Substitutions in a nanobody directed at an XRE-family helix-turn-helix domain

The target is a gammaproteobacterial DNA-binding transcriptional regulator of the XRE family, or one domain of it. The binder is a nanobody, numbered sequentially along its chain.

Target: MTAEQFKKARLVLGYDQKQMGAALGWAGDRQVSKLETGKGNITVQTALAVECLLRRVGDDVGWLSDEVDL

Starting nanobody: QVQLVESGGALVQPGGSLRLSCAASGFTISHKVLRWYRQAPGKEREWVAGMNSEGNFRSYEDSVKGRFTISRDDARNTVYLQMNSLKPEDTAVYYCNVGHYYSYWGQGTQVTVSS

Structure prediction before any mutation:
Amino acid sequence: MTAEQFKKARLVLGYDQKQMGAALGWAGDRQVSKLETGKGNITVQTALAVECLLRRVGDDVGWLSDEVDL
Amino acid sequence: QVQLVESGGALVQPGGSLRLSCAASGFTISHKVLRWYRQAPGKEREWVAGMNSEGNFRSYEDSVKGRFTISRDDARNTVYLQMNSLKPEDTAVYYCNVGHYYSYWGQGTQVTVSS
């Protein structure tokens, strides 16, 4: 998952950065801002959580070209 | 009981304009995230436009930026998509999607852009 894909997921979900952080179990928006600017690593766990959120709103997630295998 | 109904799809020439409507019944669109998707023949359904629950932020897929505008009318419980400068590649079935944690889909309206 790229920083651009992570940001697009947030926009599709309709979250600001604080709401996205809360949805991922984080205290605030700092980690979200780091991931969206490419200043952090998007872990496999984070990518799976984001995909779950997208699927719950009915997105087919086809634009996530790199699936995460477990 | 809960329903979203899209309308306004038509056949138009390249460079034309359309306004799509999505009327909600059985729930209110107020404080919901509003989305438009489209699905071209043989392709996956793709996100096109969205509006946050507060209604103060709009976002668009790159290929439609500057041409499409999402809006809402809470009094009419209706979501809109204004589509200007239409291109043949905009040909698709357009779906509205409304929700916060879970969402509802409309049945779609066909837009065809052909000379």

The site joins two stretches of the target. One runs from helical L11, V12 and L13 through a loop, G14 to D16, to Q19. The other runs from helical R56 and V57 into an acidic loop containing D59 and D60. All structures and binding effects here are computed, not measured, and may be mistaken.

Each mutant is compared with the template, the best design so far. Substitutions are always in the binder.

1. Y102F alters a CDR3 tyrosine that grazes target R56. The change is predicted to be neutral for binding. Phenylalanine makes the same faint contact, so the hydroxyl appears to contribute little. The template stays.

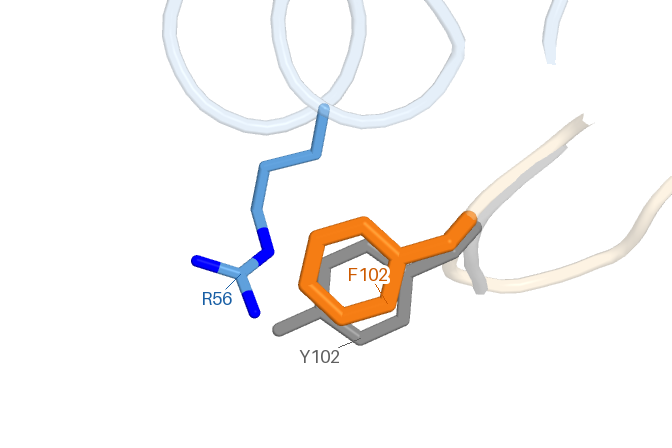
Y102F beside target R56, with the old side chain gray, the new one orange and the target blue. In every panel, a dashed line is a polar contact in that particular model; the text counts only contacts that most of the models share.

2. K32S/G55N changes CDR1 and CDR2 residues that make no steady target contact. Predicted affinity increases, and this mutant becomes the template. S32 remains out of contact, but N55 hydrogen-bonds to target Q19, and binder N52 gains a bond to the target's G14 backbone. These polar pairings may explain the gain, though neither substitution is tested alone.

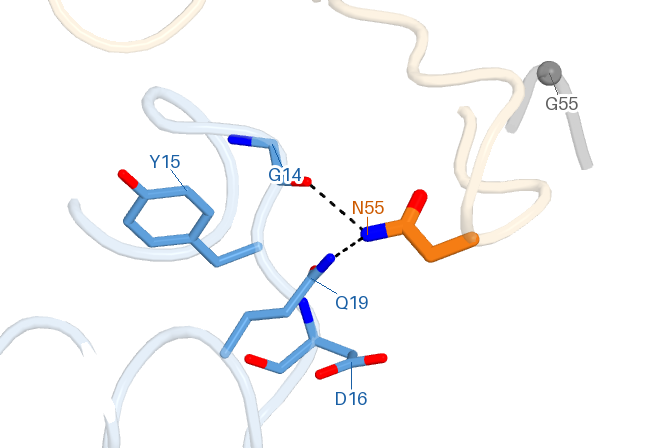
G55N near target G14, Y15, D16 and Q19, with the old binder laid onto the new pose.

3. N52D replaces the CDR2 amide bonded to the target's G14 backbone. It would seem that this leaves predicted affinity far lower, and it is discarded. The nanobody adopts a different pose, with D52 forming salt bridges to target K7 and R10, touching L11 and lying near the like-charged E36. Aspartate cannot donate a hydrogen bond as asparagine does, and its charge may favor this poorer arrangement.

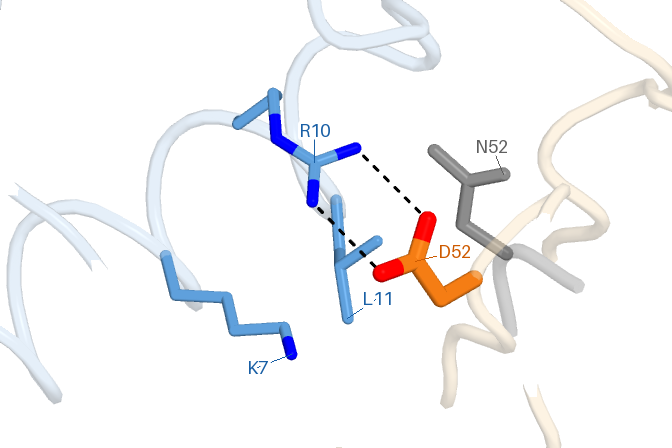
N52D near target K7, R10 and L11, with the old binder laid onto the new pose.

4. N52K/N55K/Y102D replaces the asparagines bonded to target G14 and Q19, and the tyrosine now resting against target R56. The model expects weaker binding, so the template stands. K52 bonds to target Q19, K55 pairs with target D16, and binder R45 pairs with target D60, while D102 only brushes R56. The new salt bridges perhaps fail to repay the lost backbone bond and aromatic contact.

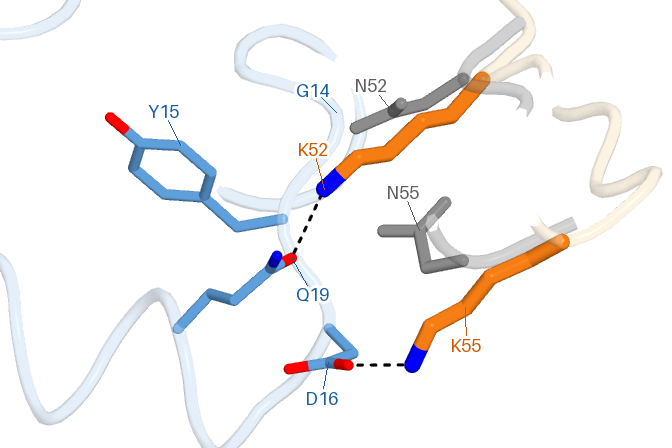
N52K and N55K near target G14, Y15, D16 and Q19.

5. H31P alters a CDR1 residue with no lasting target contact. For the complex, this is computed to be an affinity-neutral change, and it is not kept. Proline also stays clear of the target. Binder F57 loses contact with target Y15, and binder D62 approaches the like-charged target E4, apparently at little cost.

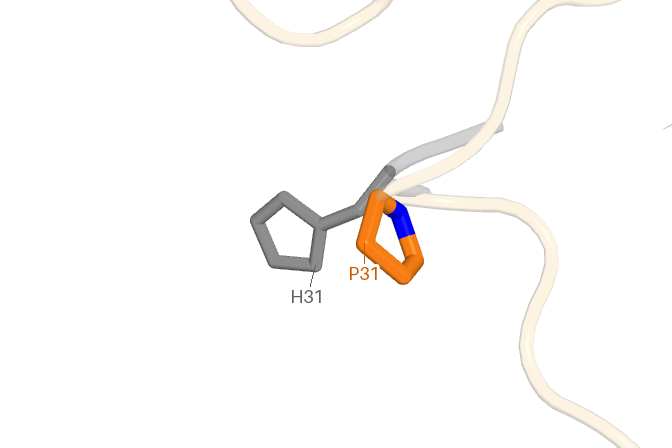
H31P, with no target residue close enough to draw.

6. H31P/S53T/R58E combines that proline with two CDR2 substitutions, all at positions without steady target contact. The model suggests higher affinity than before, and the mutant becomes the template. None of the new residues engages the target, and binder N55 loses its bond to target Q19, so the contacts do not explain the gain. Since H31P alone was neutral, at least one other substitution is probably needed.

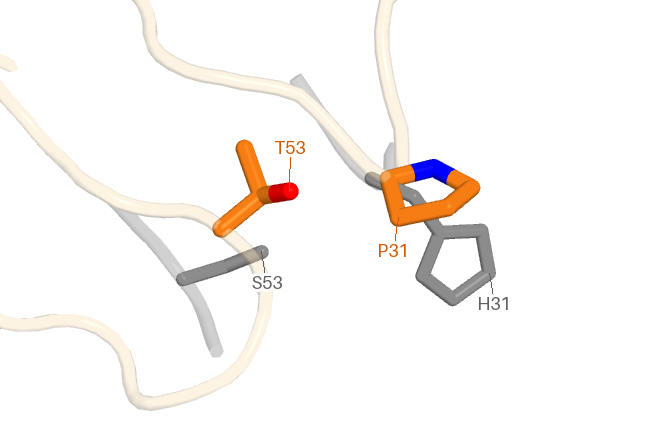
H31P and S53T, with no target residue close enough to draw.

7. V33F/N97H replaces a CDR1 valine lying against target L13 and G14, and a CDR3 asparagine bonded to the target's V57 backbone. The change is predicted to hurt binding greatly and is dropped. H97 keeps the bond and F33 meets target G14 and Y15, but binder Y102 and S103 lose their packing against target R56 and V57. The larger rings may crowd the interface and displace CDR3.

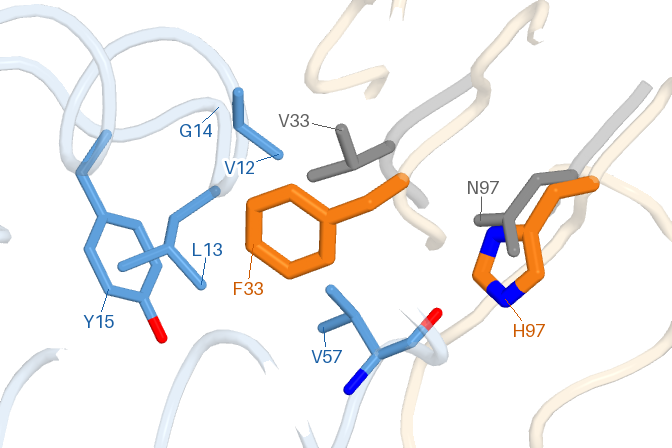
V33F and N97H near target V12, L13, G14, Y15 and V57.

8. N55T/Y102D/S103A alters an asparagine grazing target D16, the tyrosine against target R56, and a CDR3 serine that touches target V57 and bonds to its backbone. Predicted affinity roughly matches that of the template, which is retained. T55 makes no steady contact, A103 keeps only the packing, and D102 forms a salt bridge with R56. Either the salt bridge offsets the losses or these contacts matter little.

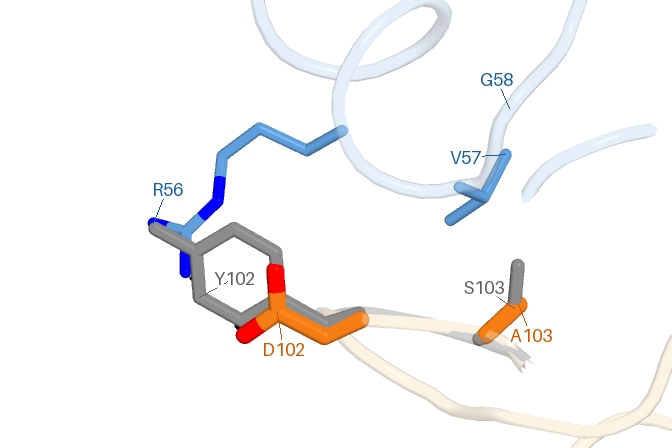
Y102D and S103A near target R56, V57 and G58.

9. E54Y/N55Y/Y101L changes three lightly engaged residues: E54 near target Q19, N55 near target D16, and CDR3 Y101 near target Y15, R56 and V57. Modelled affinity appears lower, and the mutant is set aside. Y54 makes no steady contact, Y55 leans on Q19, and L101 keeps the same faint contacts. Bulky rings may suit this polar edge poorly, but the contacts give no clear cause.

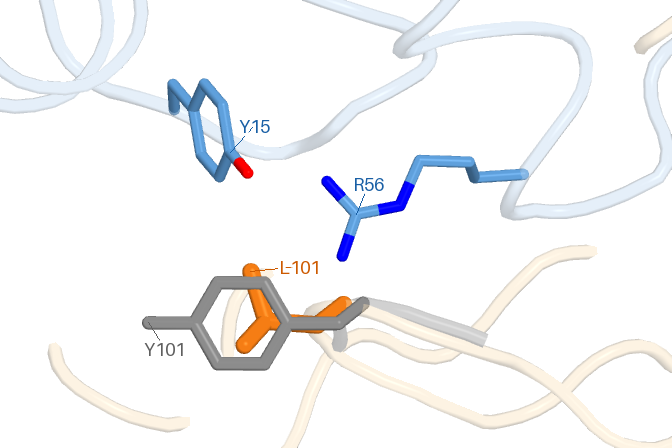
Y101L near target Y15 and R56.

10. L34M alters a CDR1 residue that does not steadily touch the target. This mutant is expected to bind more strongly and becomes the template. M34 also stays out of contact, yet binder N52 and F57 settle against target G14, and N55 regains its bond to target Q19. Binder V33, Y102 and S103 each give up a contact. This position usually faces the nanobody core, so methionine may act by adjusting how the loops sit.

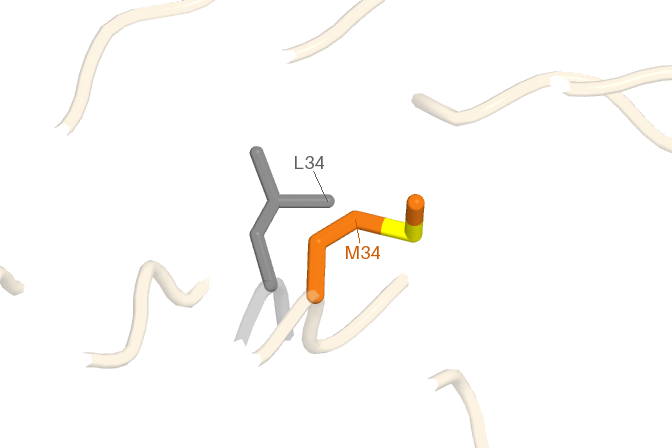
L34M, with no target residue close enough to draw.

11. V33L/F57R replaces the valine, now just brushing target L13 and G14, and a CDR2 phenylalanine spread across target L11, G14, Y15 and D16. This is computed to be a strongly affinity-reducing change and is rejected. L33 touches G14, but R57 loses the ring's contacts and sits near target R10. Lost packing and repulsion between the arginines are plausible causes.

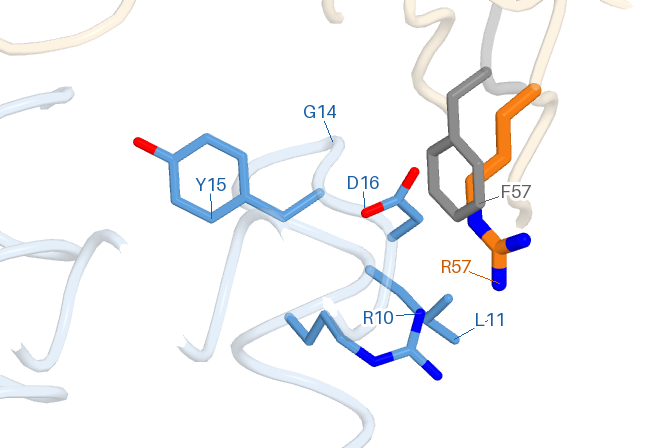
F57R near target R10, L11, G14, Y15 and D16.

12. N52H/E54I/F57W changes the asparagine bonded to target G14, the glutamate grazing target Q19, and the same phenylalanine. The model suggests far lower affinity, and the template stays. W57 preserves the ring's contacts, and I54 has none of note. H52 touches target G14, Y15 and Q19 without the backbone bond, while binder N55 loses its bond to Q19. Larger side chains may disrupt this polar network.

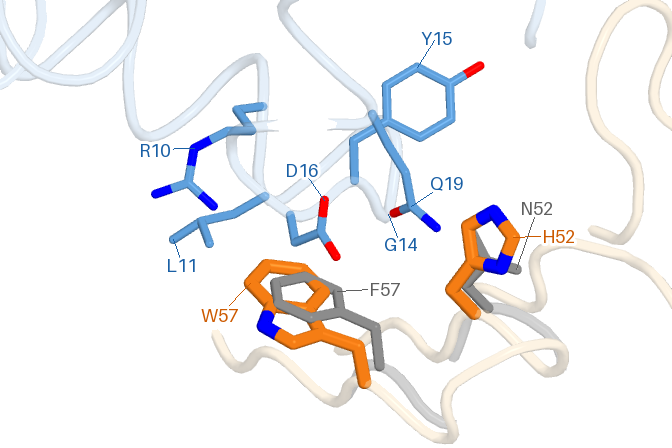
N52H and F57W near target R10, L11, G14, Y15, D16 and Q19.

13. V33I/F57K/N97Q replaces the valine near target G14, the phenylalanine across the target loop, and the asparagine bonded to target V57. Binding is predicted to suffer greatly, and nothing is kept. I33 reaches target Y15, K57 only skims target D16, and Q97 touches V57 without bonding. Losing both the aromatic surface and the backbone bond probably contributes.

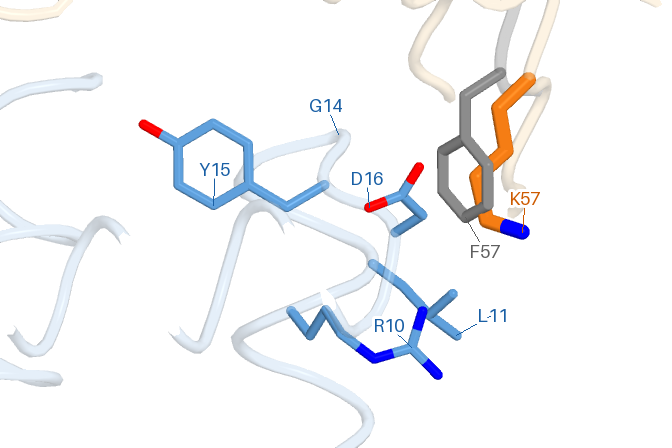
F57K near target R10, L11, G14, Y15 and D16.

14. R35P/E54D alters the glutamate near target Q19 and a CDR1 arginine that bonds to the backbone of target V12 and L13 and lies against target V57. Predicted affinity falls far below that of the template, which stands. Neither new residue holds a contact, and binder S103 and W105 lose their packing against target V57 and G58. Proline cannot donate the arginine's hydrogen bonds and may also distort the strand.

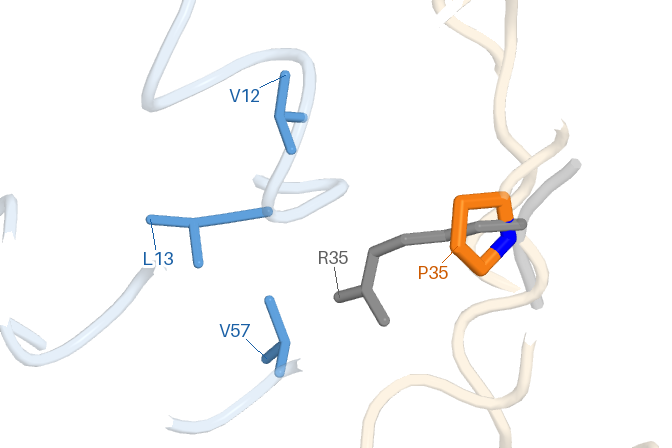
R35P near target V12, L13 and V57.

15. V33W/F57M again changes the valine near target G14 and the phenylalanine spanning target L11 and the loop. The model appears to leave affinity lower, and the mutant is not adopted. W33 meets G14, and binder H100 gains contact with target Y15. M57 covers G14, Y15 and D16 but misses L11, so it may only partly replace the ring. The bulk of W33 could also be responsible.

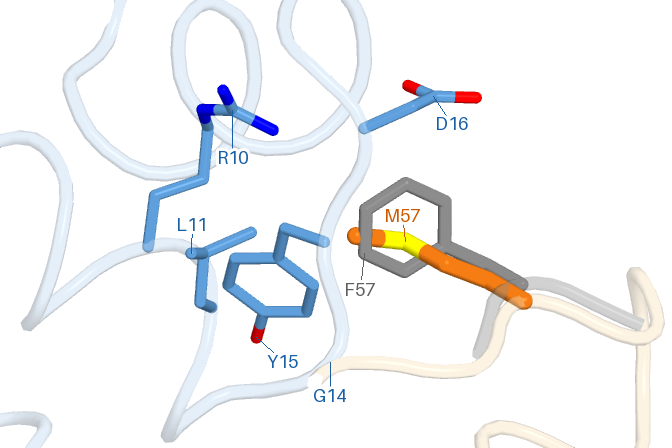
F57M near target R10, L11, G14, Y15 and D16.

16. R35K/N55R replaces the arginine bonded to target V12 and L13, and the asparagine now bonded to target D16 and Q19. Much weaker binding is expected, and the template stays. R55 forms a salt bridge with D16 and touches Q19, but K35 only grazes target V12 and V57, and binder N97 loses its backbone bond. Position 35 probably needs arginine's broad hydrogen-bonding group, rather than positive charge alone.

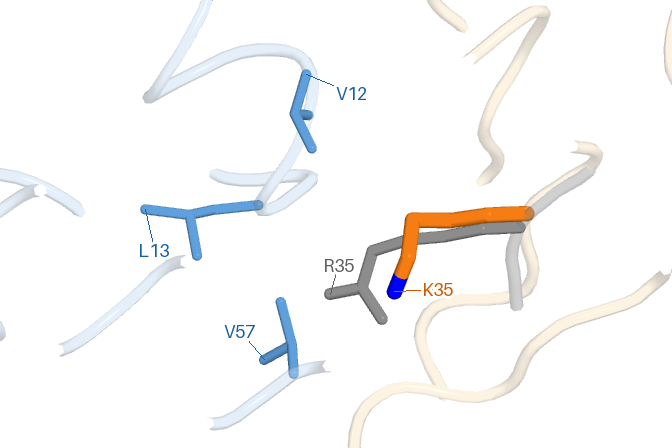
R35K near target V12, L13 and V57.

The best design is mutant 10, which carries H31P/K32S/L34M/S53T/G55N/R58E. Its interface is modelled with confidence, and it is predicted to bind far better than the starting nanobody.

Final nanobody: QVQLVESGGALVQPGGSLRLSCAASGFTISPSVMRWYRQAPGKEREWVAGMNTENNFESYEDSVKGRFTISRDDARNTVYLQMNSLKPEDTAVYYCNVGHYYSYWGQGTQVTVSS

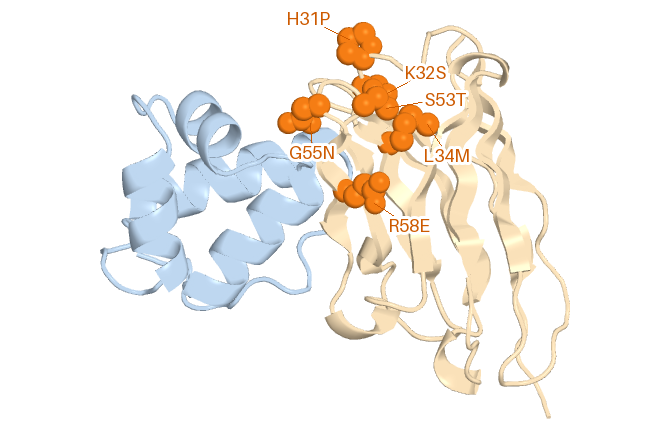
The final complex, with the target pale blue, the binder pale orange and side chains that differ from the start as orange spheres.

The predictions favor a binder that hydrogen-bonds to the target's exposed backbone and covers the nonpolar surface beside it. They favor arginine at binder position 35 for target V12 and L13, and small neutral amides at 52 and 97 for target G14 and V57. Phenylalanine at 57 spans target L11 and the following loop, while asparagine at 55 suits target D16 and Q19 but seems less essential. In the framework, Y37 and R45 meet target D59 and D60, and W47 covers target L11 and V12, although these positions were not varied.

Binder position 102 appears tolerant, and positions outside the contact surface, such as 34, can improve predicted affinity. The predictions disfavor aspartate at 52 and, on evidence from combined substitutions only, larger residues at 33, 52 or 97, positive charge at 57, and replacement of R35. A new salt bridge is no assurance of better predicted binding when backbone hydrogen bonds are lost along the way.